Target, a single-stranded DNA-binding protein: MNKCTQIGRLTKDPETRILAGDNSVTKFTLAVQRRGKKDVADFIPCVAFGKTGEIISAHCKKGAKIGVNGHLQSGSYKAQDGTMKYTLDLIVDEFEFCDSIQR

Starting minibinder, 78 residues: MSVAEKVEELIRQGAEILREFYGMPREEAEKHADKARRLYRKAGSLEDFIRRLKAADFSPGQFKSLMVFLVERLKARQ

Backbone model:
Amino acid sequence: MNKCTQIGRLTKDPETRILAGDNSVTKFTLAVQRRGKKDVADFIPCVAFGKTGEIISAHCKKGAKIGVNGHLQSGSYKAQDGTMKYTLDLIVDEFEFCDSIQR
Amino acid sequence: MSVAEKVEELIRQGAEILREFYGMPREEAEKHADKARRLYRKAGSLEDFIRRLKAADFSPGQFKSLMVFLVERLKARQ
């Protein structure tokens, strides 16, 4: 079973790339505050495809708080200097805005 | 454009995303693109191509997830 839920704040504005055929991919990182540690955060790289990412990009800036769920996806590749780089991303299935002010 | 030409464009864009999001060297990104091209050449349909993409081992696996997403959308438009 590979399921992951995170609630955190964007470290910067999301990055969206528009692709052919009205496709898109969005990348962002969440700062998730570590329990029991003031001023300590874990940084969770996230990737969303299509409309999910477009909605996040349209409504969220640096510092916005969102909840995401999806799954973790690991990987590795050889960098230009010949070393192995290891990746771990959260592939977003669903999200919720957490900073909304109801009036 | 033919279906094959559309698939080639999606593969090229997927490889470019690997370079942009991860700083992956061109040679490494092209290995992923070449693998996807080989899978497409074996496929009898877009649905078969999706099945082959899902079964393949890509690293980073984000390329697989992106390619499956893109090809599923292409299939839906046919």
């Amino acid at each position: 079973m590979n399921k992951c839920t995170q609630i955190g704040r964007l470290t910067k504005d999301p990055e969206t790339r528009i692709l052919a055929g009205d496709n898109s991919v969005t990348k962002f990182t969440l700062a998730v505050q570590r329990r029991g540690k003031k001023d300590v955060a874990d940084f969770i790289p996230c990737v969303a495809f299509g409309k999910t990412g477009e909605i996040i990009s349209a409504h969220c800036k640096k510092g916005a708080k969102i909840g995401v769920n999806g799954h973790l996806q690991s990987g590795s590749y050889k960098a230009q200097d010949g070393t192995m780089k290891y990746t771990l991303d959260l592939i977003v299935d669903e999200f919720e805005f957490c900073d909304s002010i109801q009036r | 454009m033919s279906v094959a030409e559309k698939v080639e464009e999606l593969i090229r864009q997927g490889a470019e995303i690997l370079r942009e999001f991860y700083g992956m060297p061109r040679e490494e990104a092209e290995k992923h693109a070449d693998k996807a091209r080989r899978l497409y050449r074996k496929a009898g349909s877009l649905e078969d191509f999706i099945r082959r993409l899902k079964a393949a081992d890509f690293s980073p696996g984000q390329f697989k997830s992106l390619m499956v997403f893109l090809v599923e959308r292409l299939k839906a438009r046919q």

The site lay mostly on the target's strands. The binder's first helix covered the target's Arg17, Leu19 and Val25, two binder loops met the stretch from Gly75 to Gln80, and its fourth helix crossed Phe49. All structures and binding effects described here came from computation, not experiment. Each mutant was built on the best design so far, called the reference, and compared with it.

## Mutant 1: position 13

The first mutation put methionine in place of Gln13, a residue of the binder's first helix that rested against the target's Leu19 and Ala20 and hydrogen-bonded to the Ala20 backbone. What it did, basically, was reduce predicted binding.

Methionine reached the same residues but made no hydrogen bond. It probably gave up a polar interaction without finding enough new surface in return.

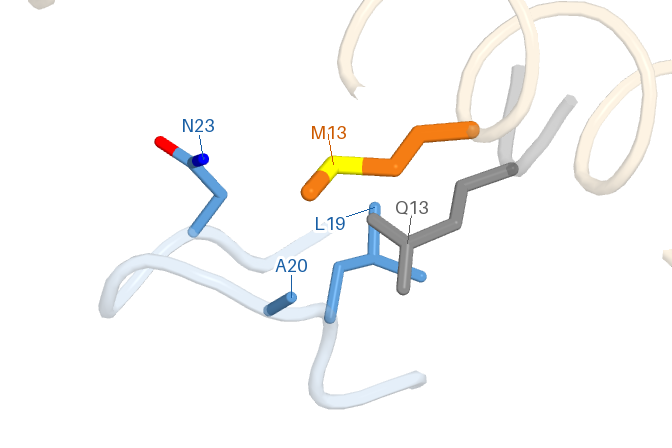
Methionine in place of Gln13 near the target's Leu19, Ala20 and Asn23, with the old side chain gray, the new one orange and target residues blue. In every panel, a dashed line is a polar contact in that particular model; only those that persist from model to model count as bonds in the text.

## Mutant 2: position 25

Next came phenylalanine in place of Pro25, a binder loop residue lying against the target's Tyr77, Ala79 and Gln80. Given this mutation, the mutant was expected to fall far short of the reference.

Of those partners, phenylalanine kept only Gln80. Proline's compact ring, which also restrains the backbone, may have fitted where a projecting aromatic group could not.

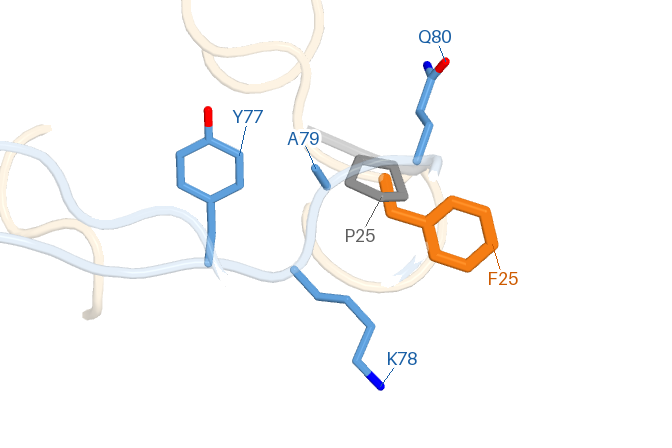
Phenylalanine in place of Pro25, with the target's Tyr77, Lys78, Ala79 and Gln80.

## Mutant 3: position 66

This mutant carried glutamate in place of Leu66, which leaned from the fourth helix onto the target's Phe49. Relative to the reference, the mutation greatly weakened the modelled association.

No reliable bound arrangement emerged, so there were no new contacts to read. A likely cause was the cost of stripping water from a charged group to press it against a nonpolar ring.

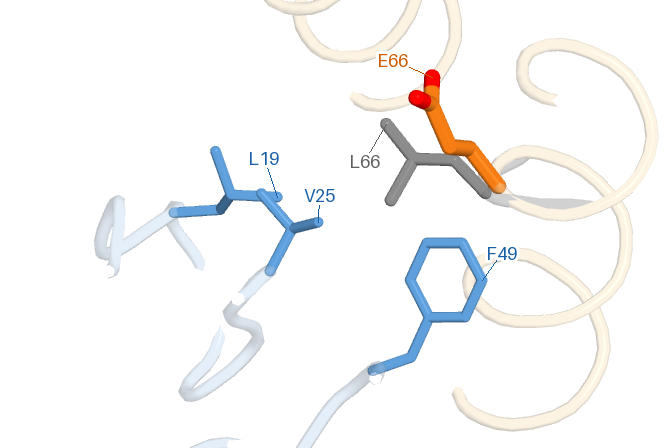
Glutamate in place of Leu66, with the target's Leu19, Val25 and Phe49.

## Mutant 4: positions 25 and 66

Consider isoleucine in place of Pro25 together with arginine in place of Leu66, at the binder's contacts with the target's Tyr77 region and Phe49, respectively. The pair made predicted binding much worse.

The binder's placement was again uncertain. A positive charge may have suited position 66 no better than a negative one, but losing the proline could also have been responsible.

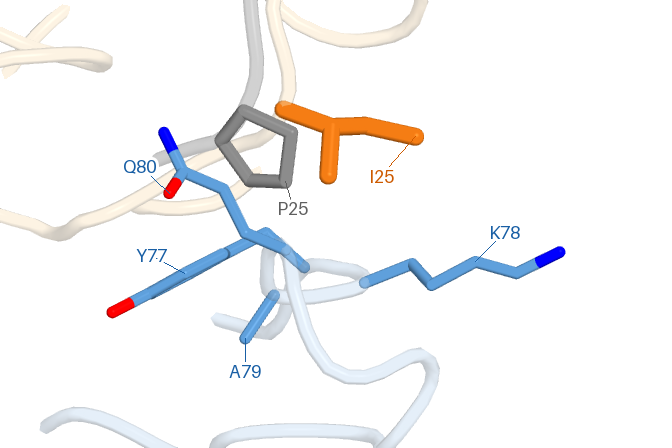
Isoleucine in place of Pro25, with the target's Tyr77, Lys78, Ala79 and Gln80.

## Mutant 5: positions 10, 21, 66 and 69

Here the binder had threonine in place of Leu10, isoleucine in place of Phe21, glutamate in place of Leu66 and leucine in place of Phe69. Leu10 had grazed the target's Asn23, and Phe21 had covered Arg17, Val25 and Lys27. Leu66 and Phe69 had shared Phe49. What these mutations did was sharply reduce computed binding.

The complex could not be modelled with confidence. Glutamate at position 66 had been damaging alone, so this mutant said little about the other mutations.

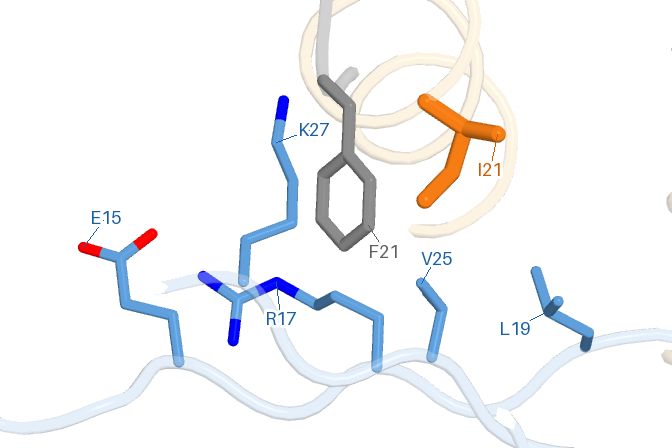
Isoleucine in place of Phe21, with the target's Glu15, Arg17, Leu19, Val25 and Lys27.

## Mutant 6: position 10

The next mutation was asparagine in place of Leu10, the first-helix residue that only brushed the target's Asn23. With it, the mutant was expected to roughly equal the reference, which was retained.

Asparagine formed no lasting target contact, while the binder's Phe69 picked up Asn23. Position 10 apparently contributed too little to the interface for this swap to matter.

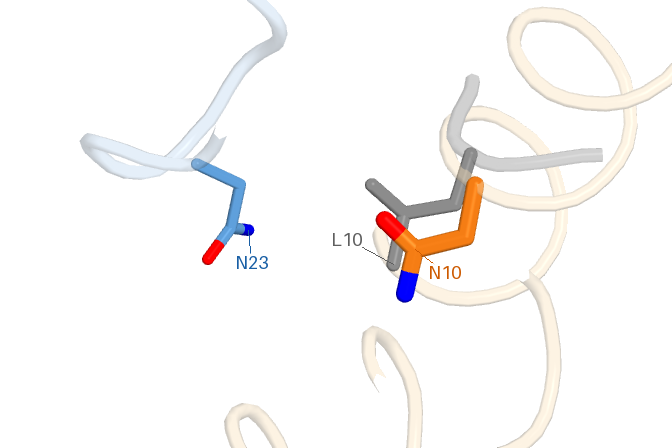
Asparagine in place of Leu10, with the target's Asn23.

## Mutant 7: positions 10, 21, 62 and 69

This mutant combined tyrosine in place of Leu10, valine in place of Phe21, asparagine in place of Gln62 and alanine in place of Phe69. Leu10 was peripheral, but the phenylalanines covered the target's Val25 and Phe49, respectively, and Gln62 hydrogen-bonded to Asp89 and the Gln73 backbone. Compared with the reference, the predicted association was far weaker.

No dependable binding geometry was found. Shrinking both aromatic residues plausibly removed much of the packing, though no single mutation could be blamed.

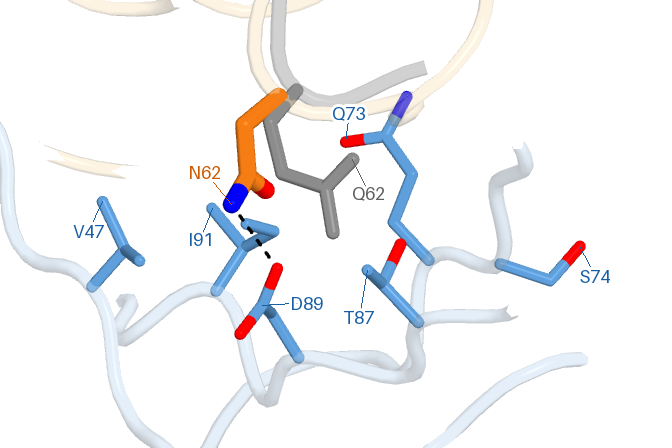
Asparagine in place of Gln62, with the target's Val47, Gln73, Ser74, Thr87, Asp89 and Ile91.

## Mutant 8: position 13

Consider phenylalanine in place of Gln13, the binder residue bonded to the backbone of the target's Ala20 beside Leu19. It improved predicted binding, and this mutant became the reference.

The hydrogen bond disappeared, as it had with methionine, but the ring spread across the target's Arg17, Ile18, Leu19 and Val25. That broader, largely nonpolar contact probably more than repaid the loss. Hydrophobicity alone had not sufficed, so shape seemed to count.

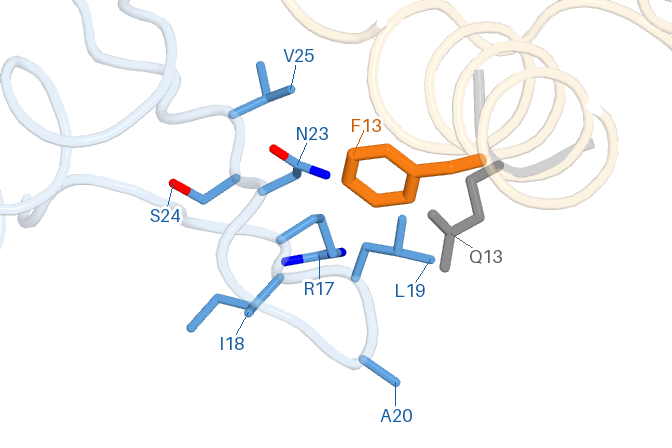
Phenylalanine in place of Gln13, with the target's Arg17 to Ala20 and Asn23 to Val25.

## Mutant 9: position 13

Tyrosine in place of Phe13 added a hydroxyl to the ring seated on the target's Arg17, Ile18, Leu19 and Val25. What that did, basically, was cut modelled binding severely.

Tyrosine touched only Leu19 and Ala20. The spot that held phenylalanine perhaps offered no room or partner for a hydroxyl, displacing the ring.

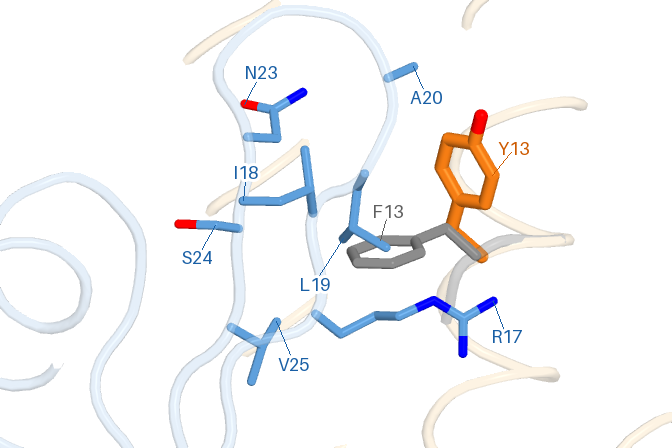
Tyrosine in place of Phe13, with the target's Arg17 to Ala20 and Asn23 to Val25.

## Mutant 10: position 21

Farther along the helix came tyrosine in place of Phe21, which in the reference contacted the target's Glu15, Arg17, Val25 and Lys27 and bonded to Lys27 through its backbone. Given this mutation, binding was expected to fall short of the reference.

Tyrosine gained hydrogen bonds to the backbones of Glu15, Arg17 and Val25, but lost the Lys27 bond and the packing against Glu15. The contacts did not clearly explain the decline. Hydrogen bonds that replace bonds to water may bring little net gain.

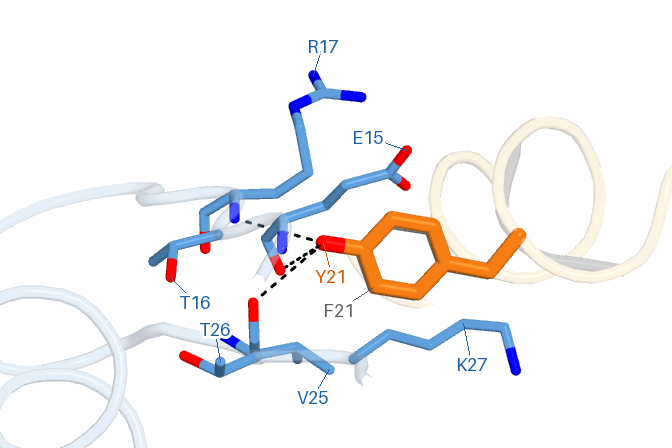
Tyrosine in place of Phe21, with the target's Glu15 to Arg17 and Val25 to Lys27.

## Mutant 11: positions 21, 22, 65 and 70

The binder here carried valine in place of Phe21, leucine in place of Tyr22, lysine in place of Ser65 and isoleucine in place of Leu70. Phe21 had covered the target's Val25 patch, and Tyr22 had hydrogen-bonded to Tyr77 and Asp89. Ser65 had met Phe49 and Gln73, and Leu70 had touched Asn23. Relative to the reference, the set weakened the computed association drastically.

The prediction settled on no convincing complex. Losing neighbouring aromatic rings or adding a charge beside Phe49 could each have contributed.

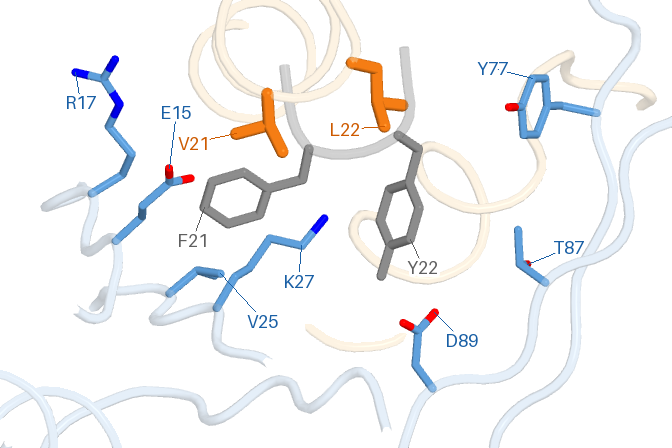
Valine in place of Phe21 and leucine in place of Tyr22, with the target's Glu15, Arg17, Val25, Lys27, Tyr77, Thr87 and Asp89.

## Mutant 12: position 66

Consider glycine in place of Leu66, whose side chain now bridged the target's Val25 and Phe49. Predicted binding became much worse.

The binder could not be placed reliably. Since no charge was introduced, the missing leucine itself seemed to matter, although glycine may also have loosened the helix.

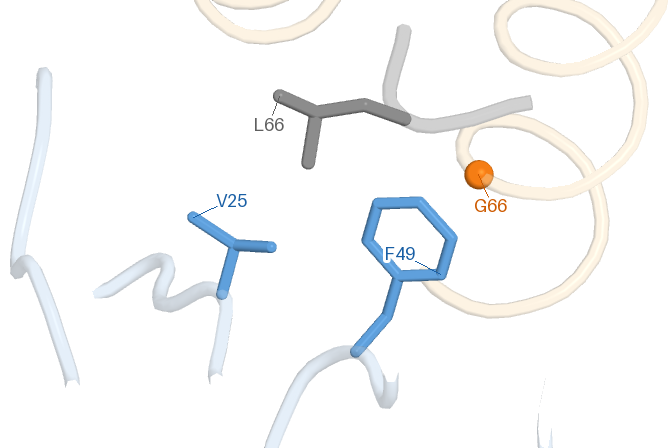
Glycine in place of Leu66, with the target's Val25 and Phe49.

## Mutant 13: positions 60 and 61

This mutant had phenylalanine in place of Pro60 and serine in place of Gly61, where a binder loop entered the fourth helix. Pro60 had rested on the target's Gly75 and Tyr77, and the Gly61 backbone had bonded to Gln73. What the pair did was boost predicted binding greatly, giving a new reference that kept Phe13.

Phe60 extended over the target's Gly75, Ser76, Tyr77 and Thr87, and Ser61 bonded to the Ser74 backbone. The binder's Ser59 also formed a backbone-to-backbone hydrogen bond with Ser76. Glycine leaves a strand's face open, which may have suited a flat ring, but neither mutation was tested alone.

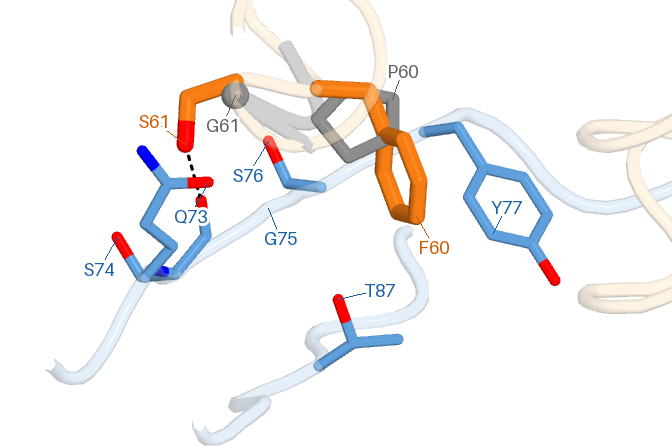
Phenylalanine in place of Pro60 and serine in place of Gly61, with the target's Gln73 to Tyr77 and Thr87.

## Mutant 14: positions 9, 16, 61 and 65

The mutations were arginine in place of Glu9, tyrosine in place of Glu16, glycine in place of Ser61 and valine in place of Ser65. Glu9 had touched the target's Leu19, whereas Glu16 had no regular partner. Ser61 had bonded to Ser74, and Ser65 had bonded to Gln73 beside Phe49. Given all four, the mutant was expected to surpass the reference, and it took over that role.

Tyr16 lay against the target's Arg17 and hydrogen-bonded to it, while Arg9 only skimmed Leu19 and Ala20. Val65 traded its predecessor's hydrogen bond for packing on Gln73 and stayed against Phe49. Gly61 bonded to Ser74 through its backbone, so serine appeared dispensable there. The new tyrosine contact was a plausible contributor, but credit belonged to the set.

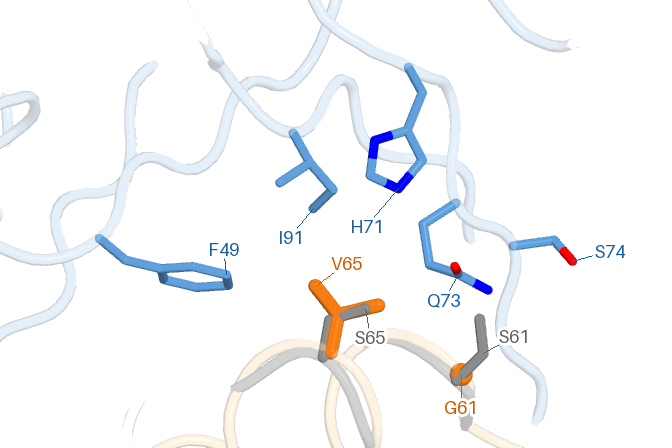
Valine in place of Ser65 and glycine in place of Ser61, with the target's Phe49, His71, Gln73, Ser74 and Ile91.

## Mutant 15: positions 9 and 65

Next were glutamate in place of Arg9, on the fringe near the target's Leu19, and glutamine in place of Val65, against Phe49 and Gln73. Relative to the reference, they scarcely altered the modelled association and were not carried forward.

Glu9 regained Leu19, and Gln65 kept valine's partners while hydrogen-bonding to Gln73. Unless the effects cancelled, both positions allowed some choice, hinting that the preceding gain arose at position 16 or 61.

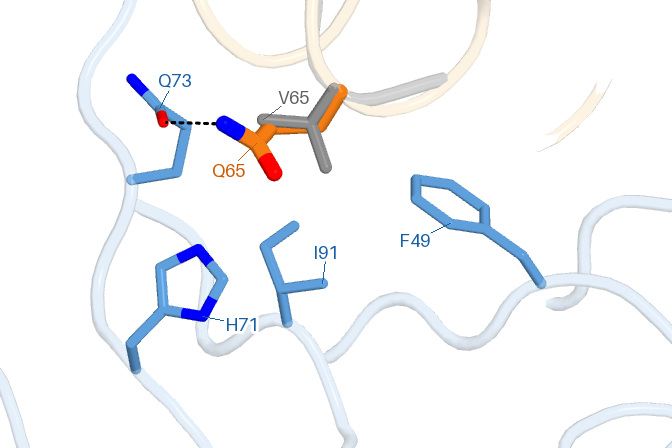
Glutamine in place of Val65, with the target's Phe49, His71, Gln73 and Ile91.

## Mutant 16: position 62

Consider methionine in place of Gln62, which hydrogen-bonded to the target's Thr87 and Asp89 and the backbones of Gln73 and Gly75. Predicted binding stayed about the same, and the reference stood.

Methionine lost that network and settled against the target's Phe49. Nonpolar packing may have made up for the missing bonds.

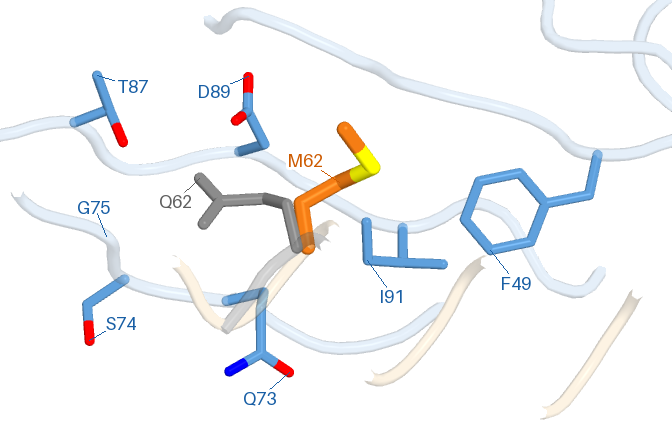
Methionine in place of Gln62, with the target's Phe49, Gln73 to Gly75, Thr87, Asp89 and Ile91.

## The resulting design

Mutant 14 was the best overall, with a confidently modelled interface and far better predicted binding than the start. It differed from the starting binder by Arg9, Phe13, Tyr16, Phe60 and Val65.

Final sequence: MSVAEKVERLIRFGAYILREFYGMPREEAEKHADKARRLYRKAGSLEDFIRRLKAADFSFGQFKVLMVFLVERLKARQ

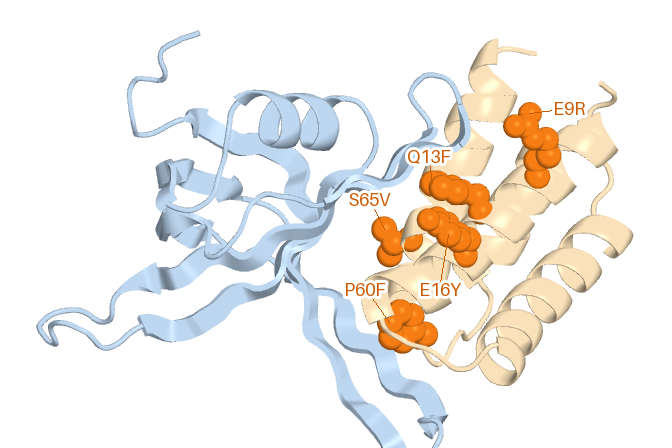
The whole final complex, with the target pale blue, the binder pale orange and side chains that differ from the start as orange spheres.

## What the target wanted

The predictions favored close-fitting nonpolar side chains on the target's strands. The clearest cases were the binder's Phe13 and Phe21 around the target's Arg17 and Val25, Leu66 between Val25 and Phe49, and Pro25 against Tyr77. Phe60 over Gly75 and Tyr16 against Arg17 were favored too, though each arrived with other mutations.

The binder's Tyr22 and Phe69, and its Glu20 salt bridge to the target's Arg17, persisted in the modelled interface but were never tested singly. Position 62 accepted glutamine or methionine, and positions 9, 10, 61 and 65 also appeared to have some latitude.

The predictions argued against tyrosine at 13 or 21, methionine at 13, a bulky ring at 25, charge or glycine at 66, and combinations that stripped out the binder's aromatic residues. Overall, they rewarded well-fitted packing more consistently than added hydrogen bonds.